The target is Late embryogenesis abundant protein LEA-2 subgroup domain-containing protein, from Physalacriaceae.

Target sequence: MLFGSLFLSLVALVSGTQTSSTGEPVVDLSIGPISNITVDISLKSLINNLVDVSFTVTNFIPAELTLDRIVTSAGVNNTVYASLDHNFTQPLVIPFFGHENTGIIQNVALTQGALASLEIVPLKYLDVFNTTMYLRWGTVSGANGIPWNHTVTQSDVSTTYKLALGKEDAP

Starting minibinder sequence: NEEVIFDEDGGYLEAELNWDKETLEKVIKYLRKLLKKMENEDEEEDEEYDEYLQEIMEEYGGPRLRRVLRQAIKKFERMLNQ

Predicted starting complex, target first:
């Protein structure tokens, strides 16, 4: 009882350091807000509607967080353009008050299709809808911890689109 | 060494999110060149370049790739002319 209330209060305090006031908090408070989305669009992406995505997750609480799975959708004007359900083979360990990049998450589906999605590229942002982060808090180097699953919604997340139209073979 | 934003012969291309007129024109030009290569079978292409296109055409079909490229060019041209 007190455990859950204390944790939520702590999360609210850390989230209060965010300067975003464009929207009301959803039922769950934001934790480790998503930032700096990068979307890699390849020539194949135009045909198969799959892109590679990476982003940064920030931890605003005074406890280590470990992210095991993220289920998210993103888009513009309440229209979903991408959806993702990713299990981290190596859970993402986020230090207290720190941040960590997810690395490249491959084969993310463009739900409106790659061609339609080109129209939102100039906007340089995505809204993140109905994101569920399957977290453990209080981990020690990713071990143990207490399960804590949160749904968050974020607006106006800075997004960089990279267009890889040639042969992008990483040596 | 800086990232290559646009390369007519291939390579890594990073297009800025604002997609200004210059960037859109380069992307359109690149896609048209690619489409022309597929339709005319010019033998002066780089081996790596041909191998990449060949791989995509084998997996998805040449006609399908050409159709998608035409649609992408049309979409970018519409964006350019706003």
């Amino acid at each position: 009882m007190l455990f859950g209330s204390l944790f939520l209060s702590l999360v609210a305090l850390v989230s209060g350091t965010q300067t975003s006031s464009t929207g009301e908090p959803v039922v769950d408070l934001s934790i480790g807000p998503i930032s700096n989305i990068t979307v890699d669009i390849s020539l194949k992406s135009l045909i198969n509607n799959l892109v590679d995505v990476s982003f940064t997750v920030t931890n605003f609480i005074p406890a280590e967080l470990t992210l095991d799975r993220i289920v998210t959708s993103a888009g513009v004007n309440n229209t979903v353009y991408a959806s993702l359900d990713h299990n981290f083979t190596q859970p993402l360990v986020i230090p207290f008050f720190g941040h960590e990049n997810t690395g490249i998450i491959q084969n993310v589906a463009l739900t409106q299709g790659a061609l339609a999605s080109l129209e939102i590229v100039p906007l340089k942002y995505l809204d993140v809808f109905n994101t569920t982060m399957y977290l453990r808090w209080g981990t020690v180097s990713g071990a143990n911890g207490i399960p804590w699953n949160h749904t968050v919604t974020q607006s106006d997340v800075s997004t960089t689109y990279k267009l890889a139209l040639g042969k992008e073979d990483a040596p | 060494n800086e990232e290559v934003i646009f390369d007519e012969d291939g390579g890594y291309l990073e297009a800025e999110l604002n997609w200004d007129k210059e960037t859109l024109e380069k992307v359109i030009k690149y896609l048209r060149k690619l489409l022309k290569k597929m339709e005319n079978e010019d033998e002066e292409e780089d081996e790596e370049y041909d191998e990449y296109l060949q791989e995509i055409m084998e997996e998805y079909g040449g006609p399908r790739l050409r159709r998608v490229l035409r649609q992408a060019i049309k979409k970018f041209e519409r964006m350019l002319n706003q």

Every structure and binding outcome described here is computed, not measured.

## Candidate 1: N18G+W19D

Both edits fall in a binder loop, where Asn18 grazes target Lys124 and Trp19 rests against target Val121 and Leu163.

The N18G+W19D variant is predicted to outperform the starting design, and it becomes the parent sequence. Gly18 and Asp19 only brush the target around Pro122 and Lys124, and binder Glu48 loses its salt bridge to target Lys167. These contacts do not explain the gain, though a smaller, more flexible loop might let its neighbors settle better.

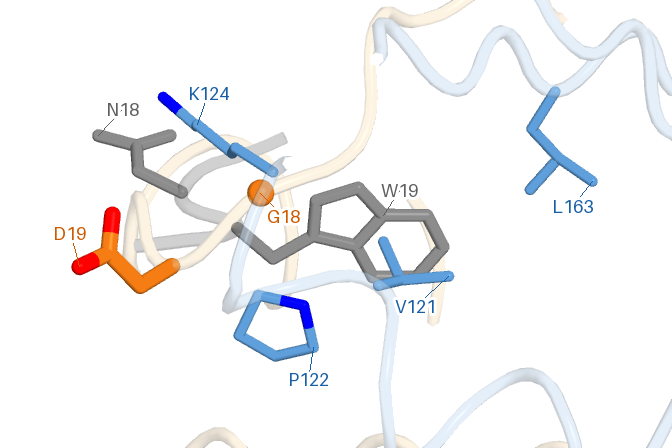
N18G+W19D near target Val121, Pro122, Lys124 and Leu163, with old side chains in gray, new ones in orange and target residues in blue. Only one of the repeated predictions is pictured each time, with dashes for its possible hydrogen bonds; only those that persist from model to model count as bonds in the text.

## Candidate 2: Y30M+M38V+Y52H

In the binder's first helix, Tyr30 leans on target Leu165, while Met38 makes no lasting contact. Tyr52, in the second helix, lies against target Leu43, Gly166 and Lys167.

These edits may render the binder more potent, and all three join the parent sequence. Met30 keeps the Leu165 contact, Val38 stays clear of the target and His52 only skims target residues 166 to 168. Elsewhere, binder Leu17 gains packing on target Tyr161, and binder Arg64 hydrogen-bonds to the backbone of target Ile47. The benefit may therefore be indirect, and no single edit can claim it.

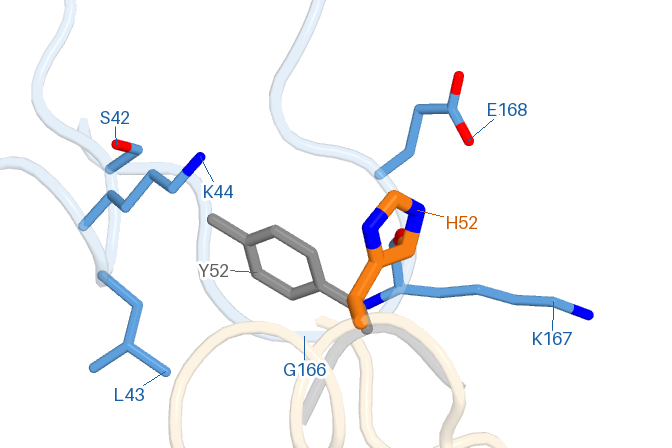
Y52H beside target Leu43, Gly166, Lys167 and Glu168.

## Candidate 3: T23V+K75V

Binder Thr23, in the first helix, has no stable target contact. Lys75, in the third, touches target Leu118 and forms a salt bridge with target Glu119.

Predicted affinity is neither gained nor lost, so the parent sequence stays. Val23 remains off the interface, and Val75 still meets Leu118 but cannot pair with Glu119. That salt bridge appears dispensable, perhaps because water competes for exposed charges.

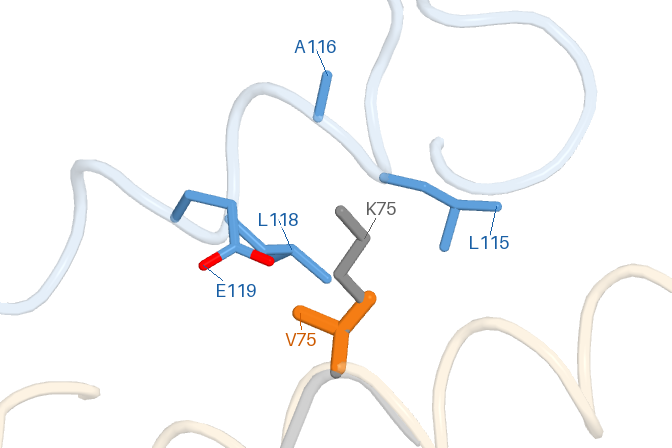
K75V near target Leu115, Leu118 and Glu119.

## Candidate 4: Y12W+R64I

Tyr12, on the binder's second strand, rests on target Glu168. Arg64, in the third helix, both packs against target Ile47 and hydrogen-bonds to its backbone.

Y12W+R64I likely makes a looser binder than the parent sequence and is dropped. Trp12 lies on target Gly166 and Lys167 instead. Ile64 still touches Ile47, but its hydrocarbon side chain cannot donate a hydrogen bond. Either the missing bond or the larger ring could be responsible.

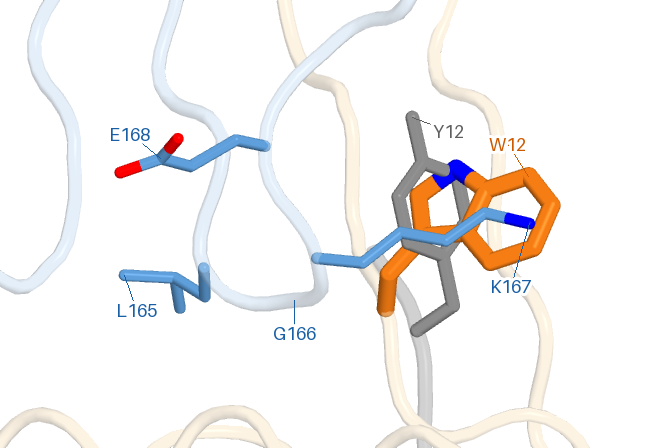
Y12W alongside target Gly166, Lys167 and Glu168.

## Candidate 5: K36R+V68T

Binder Lys36, in the first helix, does not engage the target. Val68, in the third, sits against target Leu46 and Ile47.

With K36R+V68T, the modelled binder grips about as well as the parent sequence, which is retained. Arg36 makes no steady contact, and Thr68 keeps valine's partners, although binder Leu65 loses its packing on target Leu43 and Ile47. Threonine has nearly the shape of valine, which probably helps this greasy patch accept its hydroxyl.

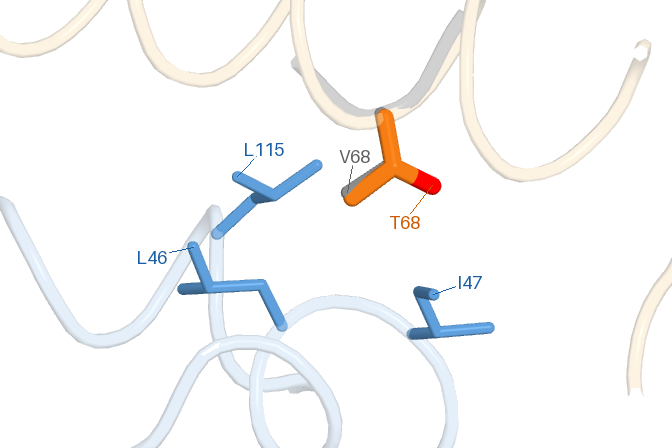
V68T with target Leu46, Ile47 and Leu115.

## Candidate 6: L13I+L17W

Binder Leu13, on the second strand, shares a backbone hydrogen bond with target Leu165. Leu17, in the following loop, bonds likewise to target Tyr161 and nestles against Val121, Tyr161 and Leu163.

If L13I+L17W is introduced, the predicted verdict is severe impairment, and the pair is discarded. The binder shifts on the target and both backbone bonds disappear, though Trp17 keeps leucine's packing partners. Tryptophan may be too large to sit here with the backbones aligned, but the branching of Ile13 could also contribute.

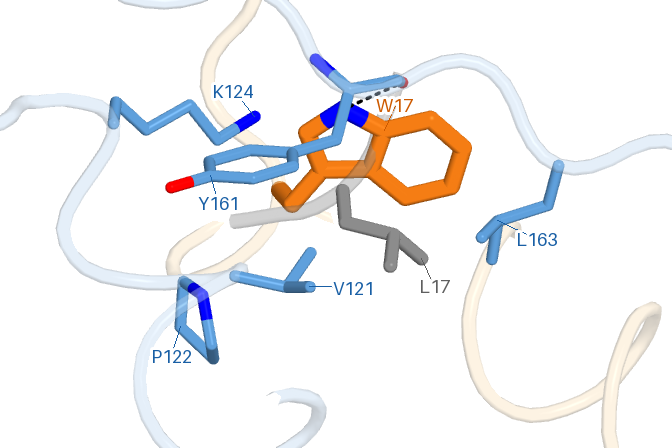
L17W among target Val121, Tyr161 and Leu163, with the old binder laid onto the new pose.

## Candidate 7: E14P+E16F+I56T

On the binder's second strand, Glu14 grazes target Leu163 and Ala164, and Glu16 lies on target Thr160. Ile56, in the second helix, contacts target Leu43.

This variant is predicted to underperform the parent sequence by a wide margin and is set aside. Pro14 makes only glancing contact, while Phe16 adds target Lys162 and Thr56 adds target Lys44. However, the hydrogen bonds from binder Leu13 to target Leu165 and from binder Arg64 to target Ile47 vanish. Proline is a plausible culprit because it fits poorly within a strand, though the edits are not separated.

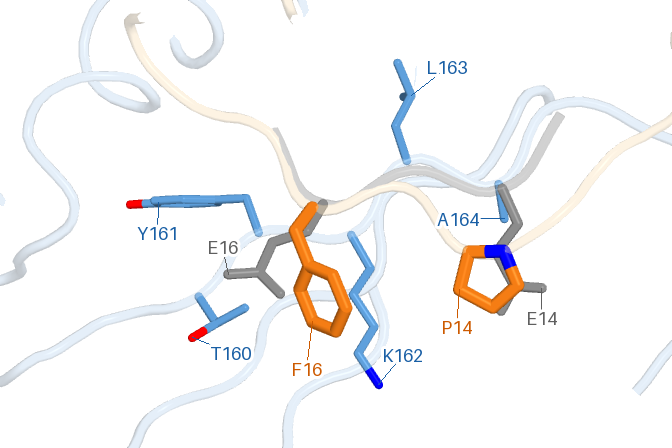
E14P+E16F opposite target Thr160, Lys162, Leu163 and Ala164.

## Candidate 8: L13T+E14K+K75F

Binder Leu13 holds the backbone bond to target Leu165, next to the lightly engaged Glu14. Binder Lys75 meets target Leu118 and Glu119.

The combination may render the binder far less potent, so it is not kept. Lys14 gains a salt bridge to target Asp40, and Phe75 covers Leu118 and Glu119. But Thr13 loses the backbone bond, and binder Arg64 loses its bond to target Ile47. A new charge pair seems unable to make up for disturbed strand pairing.

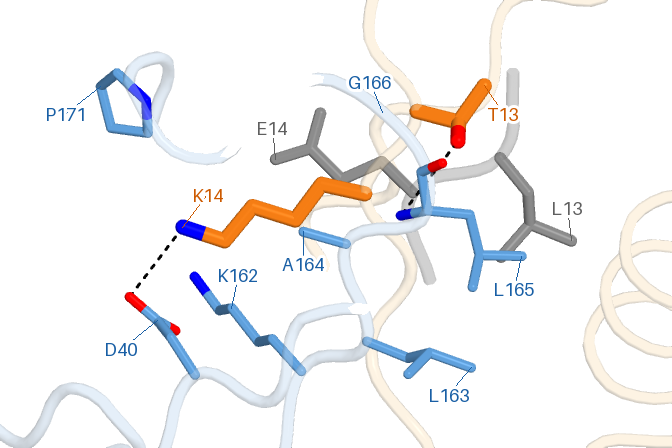
L13T+E14K near target Asp40, Lys162, Ala164 and Leu165.

## Candidate 9: A15V+E16L+V68K

Ala15, on the binder's second strand, is hydrogen-bonded backbone to backbone with target Leu163. Binder Glu16 touches target Thr160, and binder Val68 touches target Leu46 and Ile47.

As a result of these edits, much predicted affinity is lost, and the parent sequence stands. The old contacts at all three positions survive, and Lys68 also reaches target Leu115, but binder Arg64 loses its hydrogen bond. Placing a charge among hydrophobic side chains may be costly, as may removing a glutamate close to target Lys162.

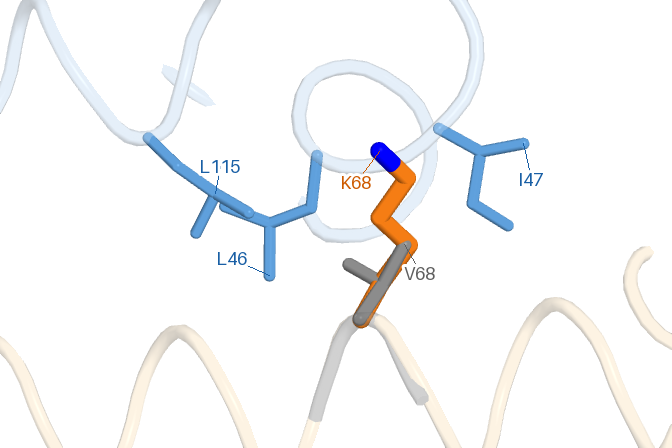
V68K among target Leu46, Ile47 and Leu115.

## Candidate 10: E2R+A15S+E16R

Glu2, near the binder's N-terminus, has no regular target partner. Binder Ala15 and Glu16 meet target Leu163 and Thr160, respectively.

E2R+A15S+E16R likely makes a much looser binder and is not carried forward. Ser15 and Arg16 preserve those contacts, and Arg2 stays uninvolved. Binder Asp19 gains a salt bridge to target Lys124, while binder Arg64 loses its hydrogen bond. The contacts hardly account for so large a drop, although Arg16 may be unwelcome near target Lys162.

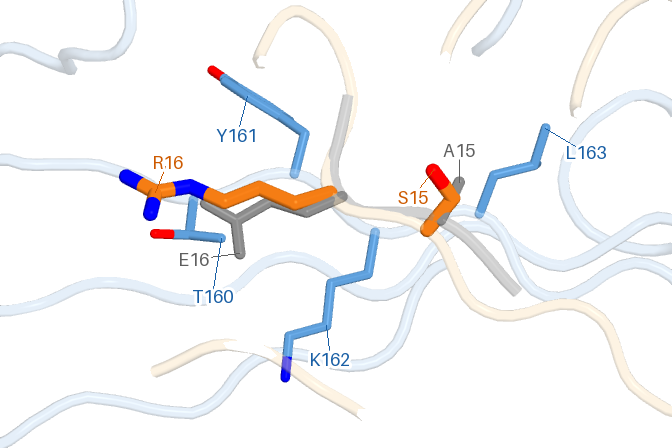
A15S+E16R facing target Thr160, Tyr161, Lys162 and Leu163.

## Candidate 11: A15V+L17E+Y49V

Binder Ala15 pairs with target Leu163, and binder Leu17 occupies the patch formed by target Val121, Tyr161 and Leu163. Tyr49, in a binder loop, just brushes target Lys167.

With these edits, the binder is expected to grip far worse, and they are dropped. The pose moves and the strand slips by two residues: Val15 takes over Leu17's site, and binder Leu13 now bonds to Leu163. Glu17 merely grazes target Lys124, Val49 loses contact and binder Tyr60 lets go of target Asn48. The hydrophobic patch probably rejects glutamate and takes valine instead.

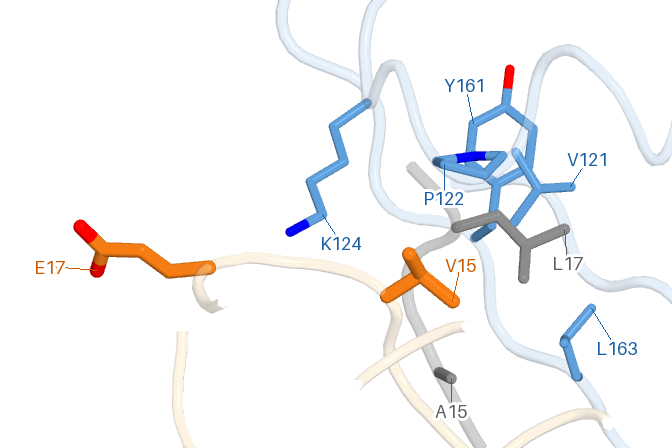
A15V+L17E near target Val121, Lys124, Tyr161 and Leu163, with the old binder superimposed on the new pose.

## Candidate 12: E44G+V68I+M79L

Binder Glu44, in the first helix, has no persistent target contact. In the third helix, Val68 meets target Leu46 and Ile47, and Met79 rests on target Pro122.

The predicted verdict is no change, leaving the parent sequence in place. Gly44 stays out of contact, and Ile68 and Leu79 inherit the same partners. These conservative hydrophobic swaps presumably cover the surface about as well as the originals.

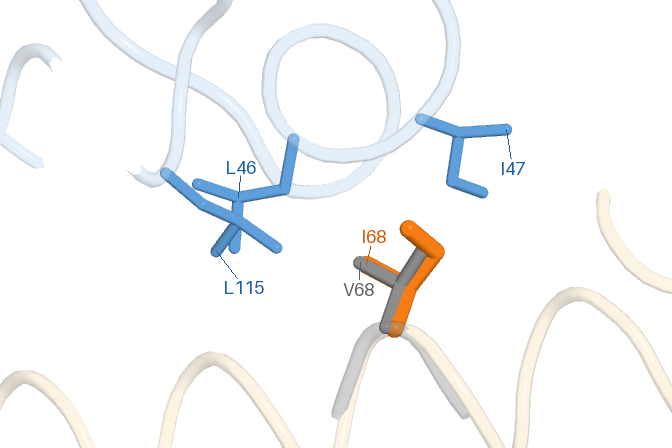
V68I against target Leu46, Ile47 and Leu115.

## Candidate 13: Y49Q+I56W+L65W

Binder Tyr49 lightly touches target Lys167. Ile56 and Leu65, from the binder's second and third helices, converge on target Leu43, with Leu65 also reaching target Ile47.

This variant's computed binding falls short of the parent sequence, so it is passed over. Gln49 loses contact, the tryptophans find no new partners, and binder Tyr60 loses its hydrogen bond to target Asn48. Two bulky rings around Leu43 may crowd the site and displace Tyr60.

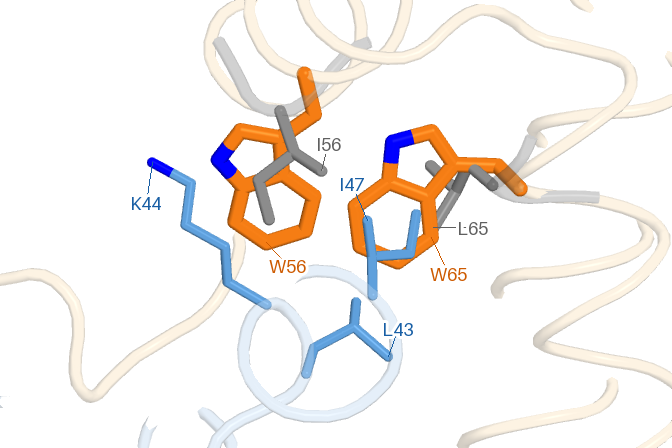
I56W+L65W around target Leu43, Lys44 and Ile47.

## Candidate 14: V68T+K75V

Both positions lie on the binder's third helix, with Val68 against target Leu46 and Ile47, and Lys75 against target Leu118 and Glu119.

V68T+K75V may leave the binder equally potent, and the parent sequence is unchanged. Both new residues keep the hydrophobic contacts, while the salt bridge to Glu119 goes. As in candidates 3 and 5, packing seems to be enough at these positions.

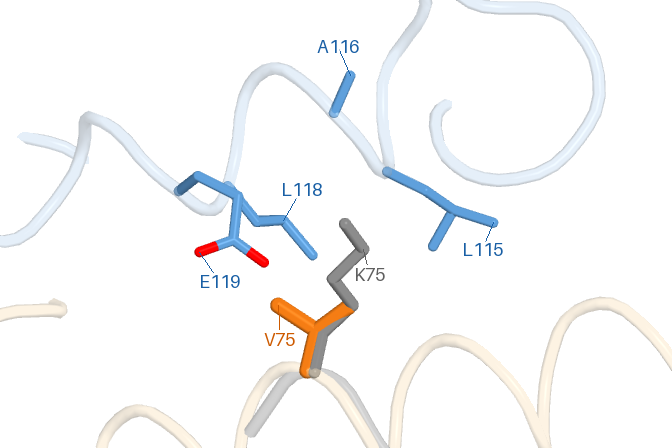
K75V beside target Leu115, Ala116, Leu118 and Glu119.

## Candidate 15: A15F+V68M+R78D

Binder Ala15 bonds to the backbone of target Leu163, and binder Val68 touches target Leu46 and Ile47. Arg78, in the third helix, forms a salt bridge with target Glu119.

Modelled affinity holds about level, and the edits are not adopted. Phe15 keeps the backbone bond and reaches target Leu165, Met68 extends to target Leu43, and Asp78 loses contact. Added packing may offset the lost bridge. Position 15 evidently has room for a ring. Binder Arg64 again loses its hydrogen bond, so that loss alone is unlikely to explain the earlier large drops.

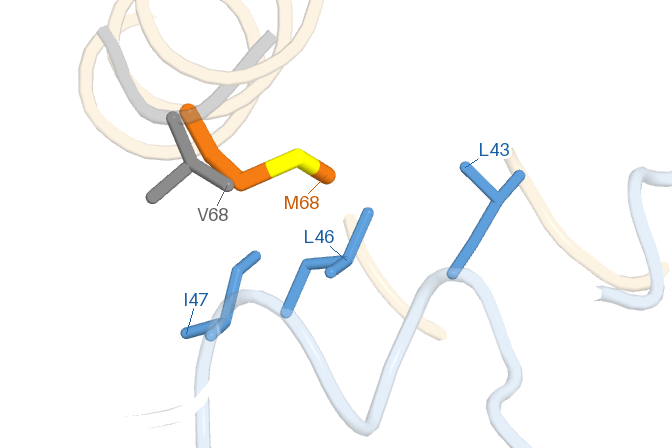
V68M with target Leu43, Leu46 and Ile47.

## Candidate 16: H52Y+A72V

Binder His52 skims target Gly166, Lys167 and Glu168. Ala72, in the third helix, is only just within reach of target Leu46 and Leu115.

H52Y+A72V likely makes the binder neither tighter nor looser, so the parent sequence remains. The restored Tyr52 packs against target Leu43, Gly166 and Lys167 and hydrogen-bonds to the Gly166 backbone. Val72 fits against target Leu46 and Leu118. The contacts do not reveal why this closer fit brings no predicted gain.

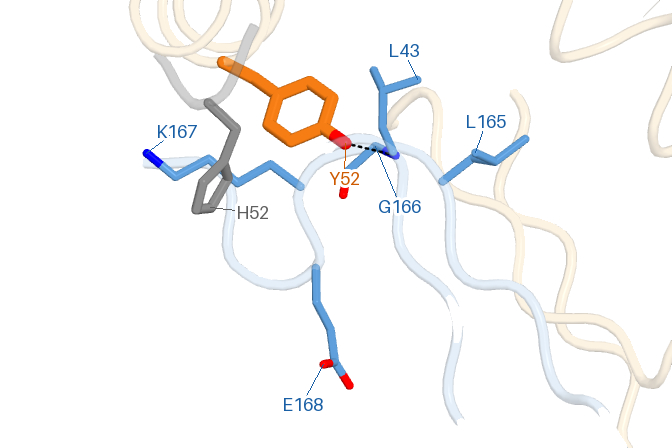
H52Y near target Leu43, Gly166 and Lys167.

## Candidate 17: M30F+H52Y

Binder Met30 lies against target Leu165, and binder His52 lightly touches the target loop that follows it.

With M30F+H52Y, the predicted grip is about the same, and neither edit is kept. Phe30 maintains the Leu165 contact, and Tyr52 meets target Leu43 and Gly166, while binder Tyr60 and Leu65 each give up some packing. Tyrosine has now returned twice without a net penalty, suggesting that histidine is not essential at position 52.

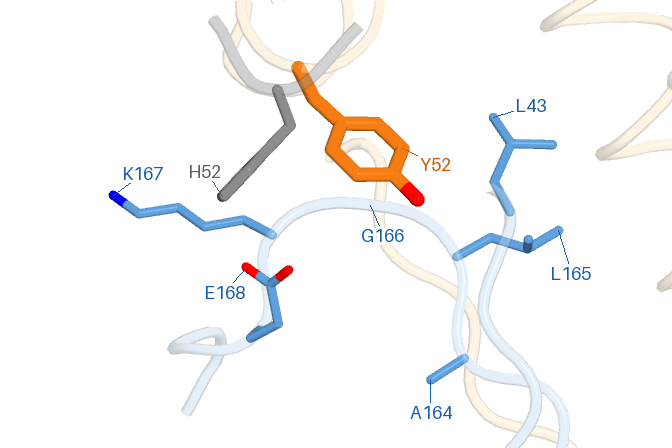
H52Y next to target Leu43, Leu165 and Gly166.

## The best design

Candidate 2 is the best overall, carrying N18G+W19D+Y30M+M38V+Y52H. It is predicted to bind far better than the starting design, with a confidently modelled interface.

Final sequence: NEEVIFDEDGGYLEAELGDDKETLEKVIKMLRKLLKKVENEDEEEDEEYDEHLQEIMEEYGGPRLRRVLRQAIKKFERMLNQ

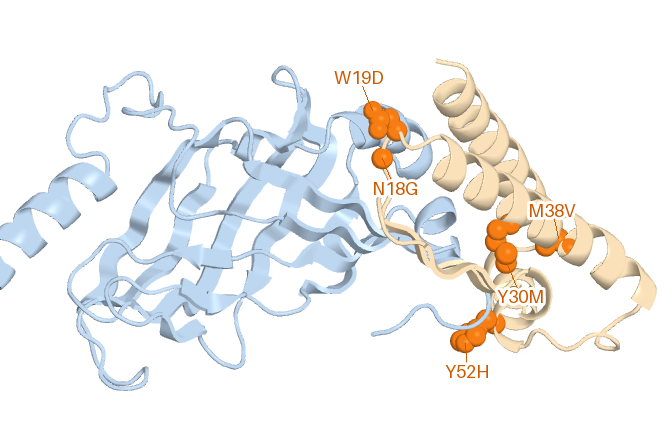
The final complex, with the target in pale blue, the binder in pale orange and side chains that differ from the start as orange spheres.

## What this target wants

Above all, the predictions favor intact strand pairing, with binder Leu13, Ala15 and Leu17 bonded to the backbones of target Leu165, Leu163 and Tyr161. Leucine suits the hydrophobic site at binder position 17, followed by the small Gly18 and Asp19. Position 15 can be alanine or phenylalanine. Every candidate that changes binder position 13, 14, 16 or 17 fares far worse in the models, though always with other edits present.

The binder's helices supply mostly hydrophobic packing. Val27, Met30, Leu31 and Leu34 cover target Leu163 and Leu165, while Ile56, Leu65 and Val68 cover target Leu43, Leu46 and Ile47. Binder Phe76 and Met79 meet target Leu118 and Pro122. Among the polar contacts, binder Glu59 pairs with target Lys44, and binder Tyr60's hydrogen bond to target Asn48 looks worth preserving. Binder position 68 accepts valine, threonine, isoleucine or methionine, and either salt bridge to target Glu119 appears expendable.

The predictions lean against proline in the paired strand, tryptophan or glutamate at binder position 17, lysine at 68, and tryptophans at both 56 and 65. They favor keeping the strand aligned over adding contacts around it.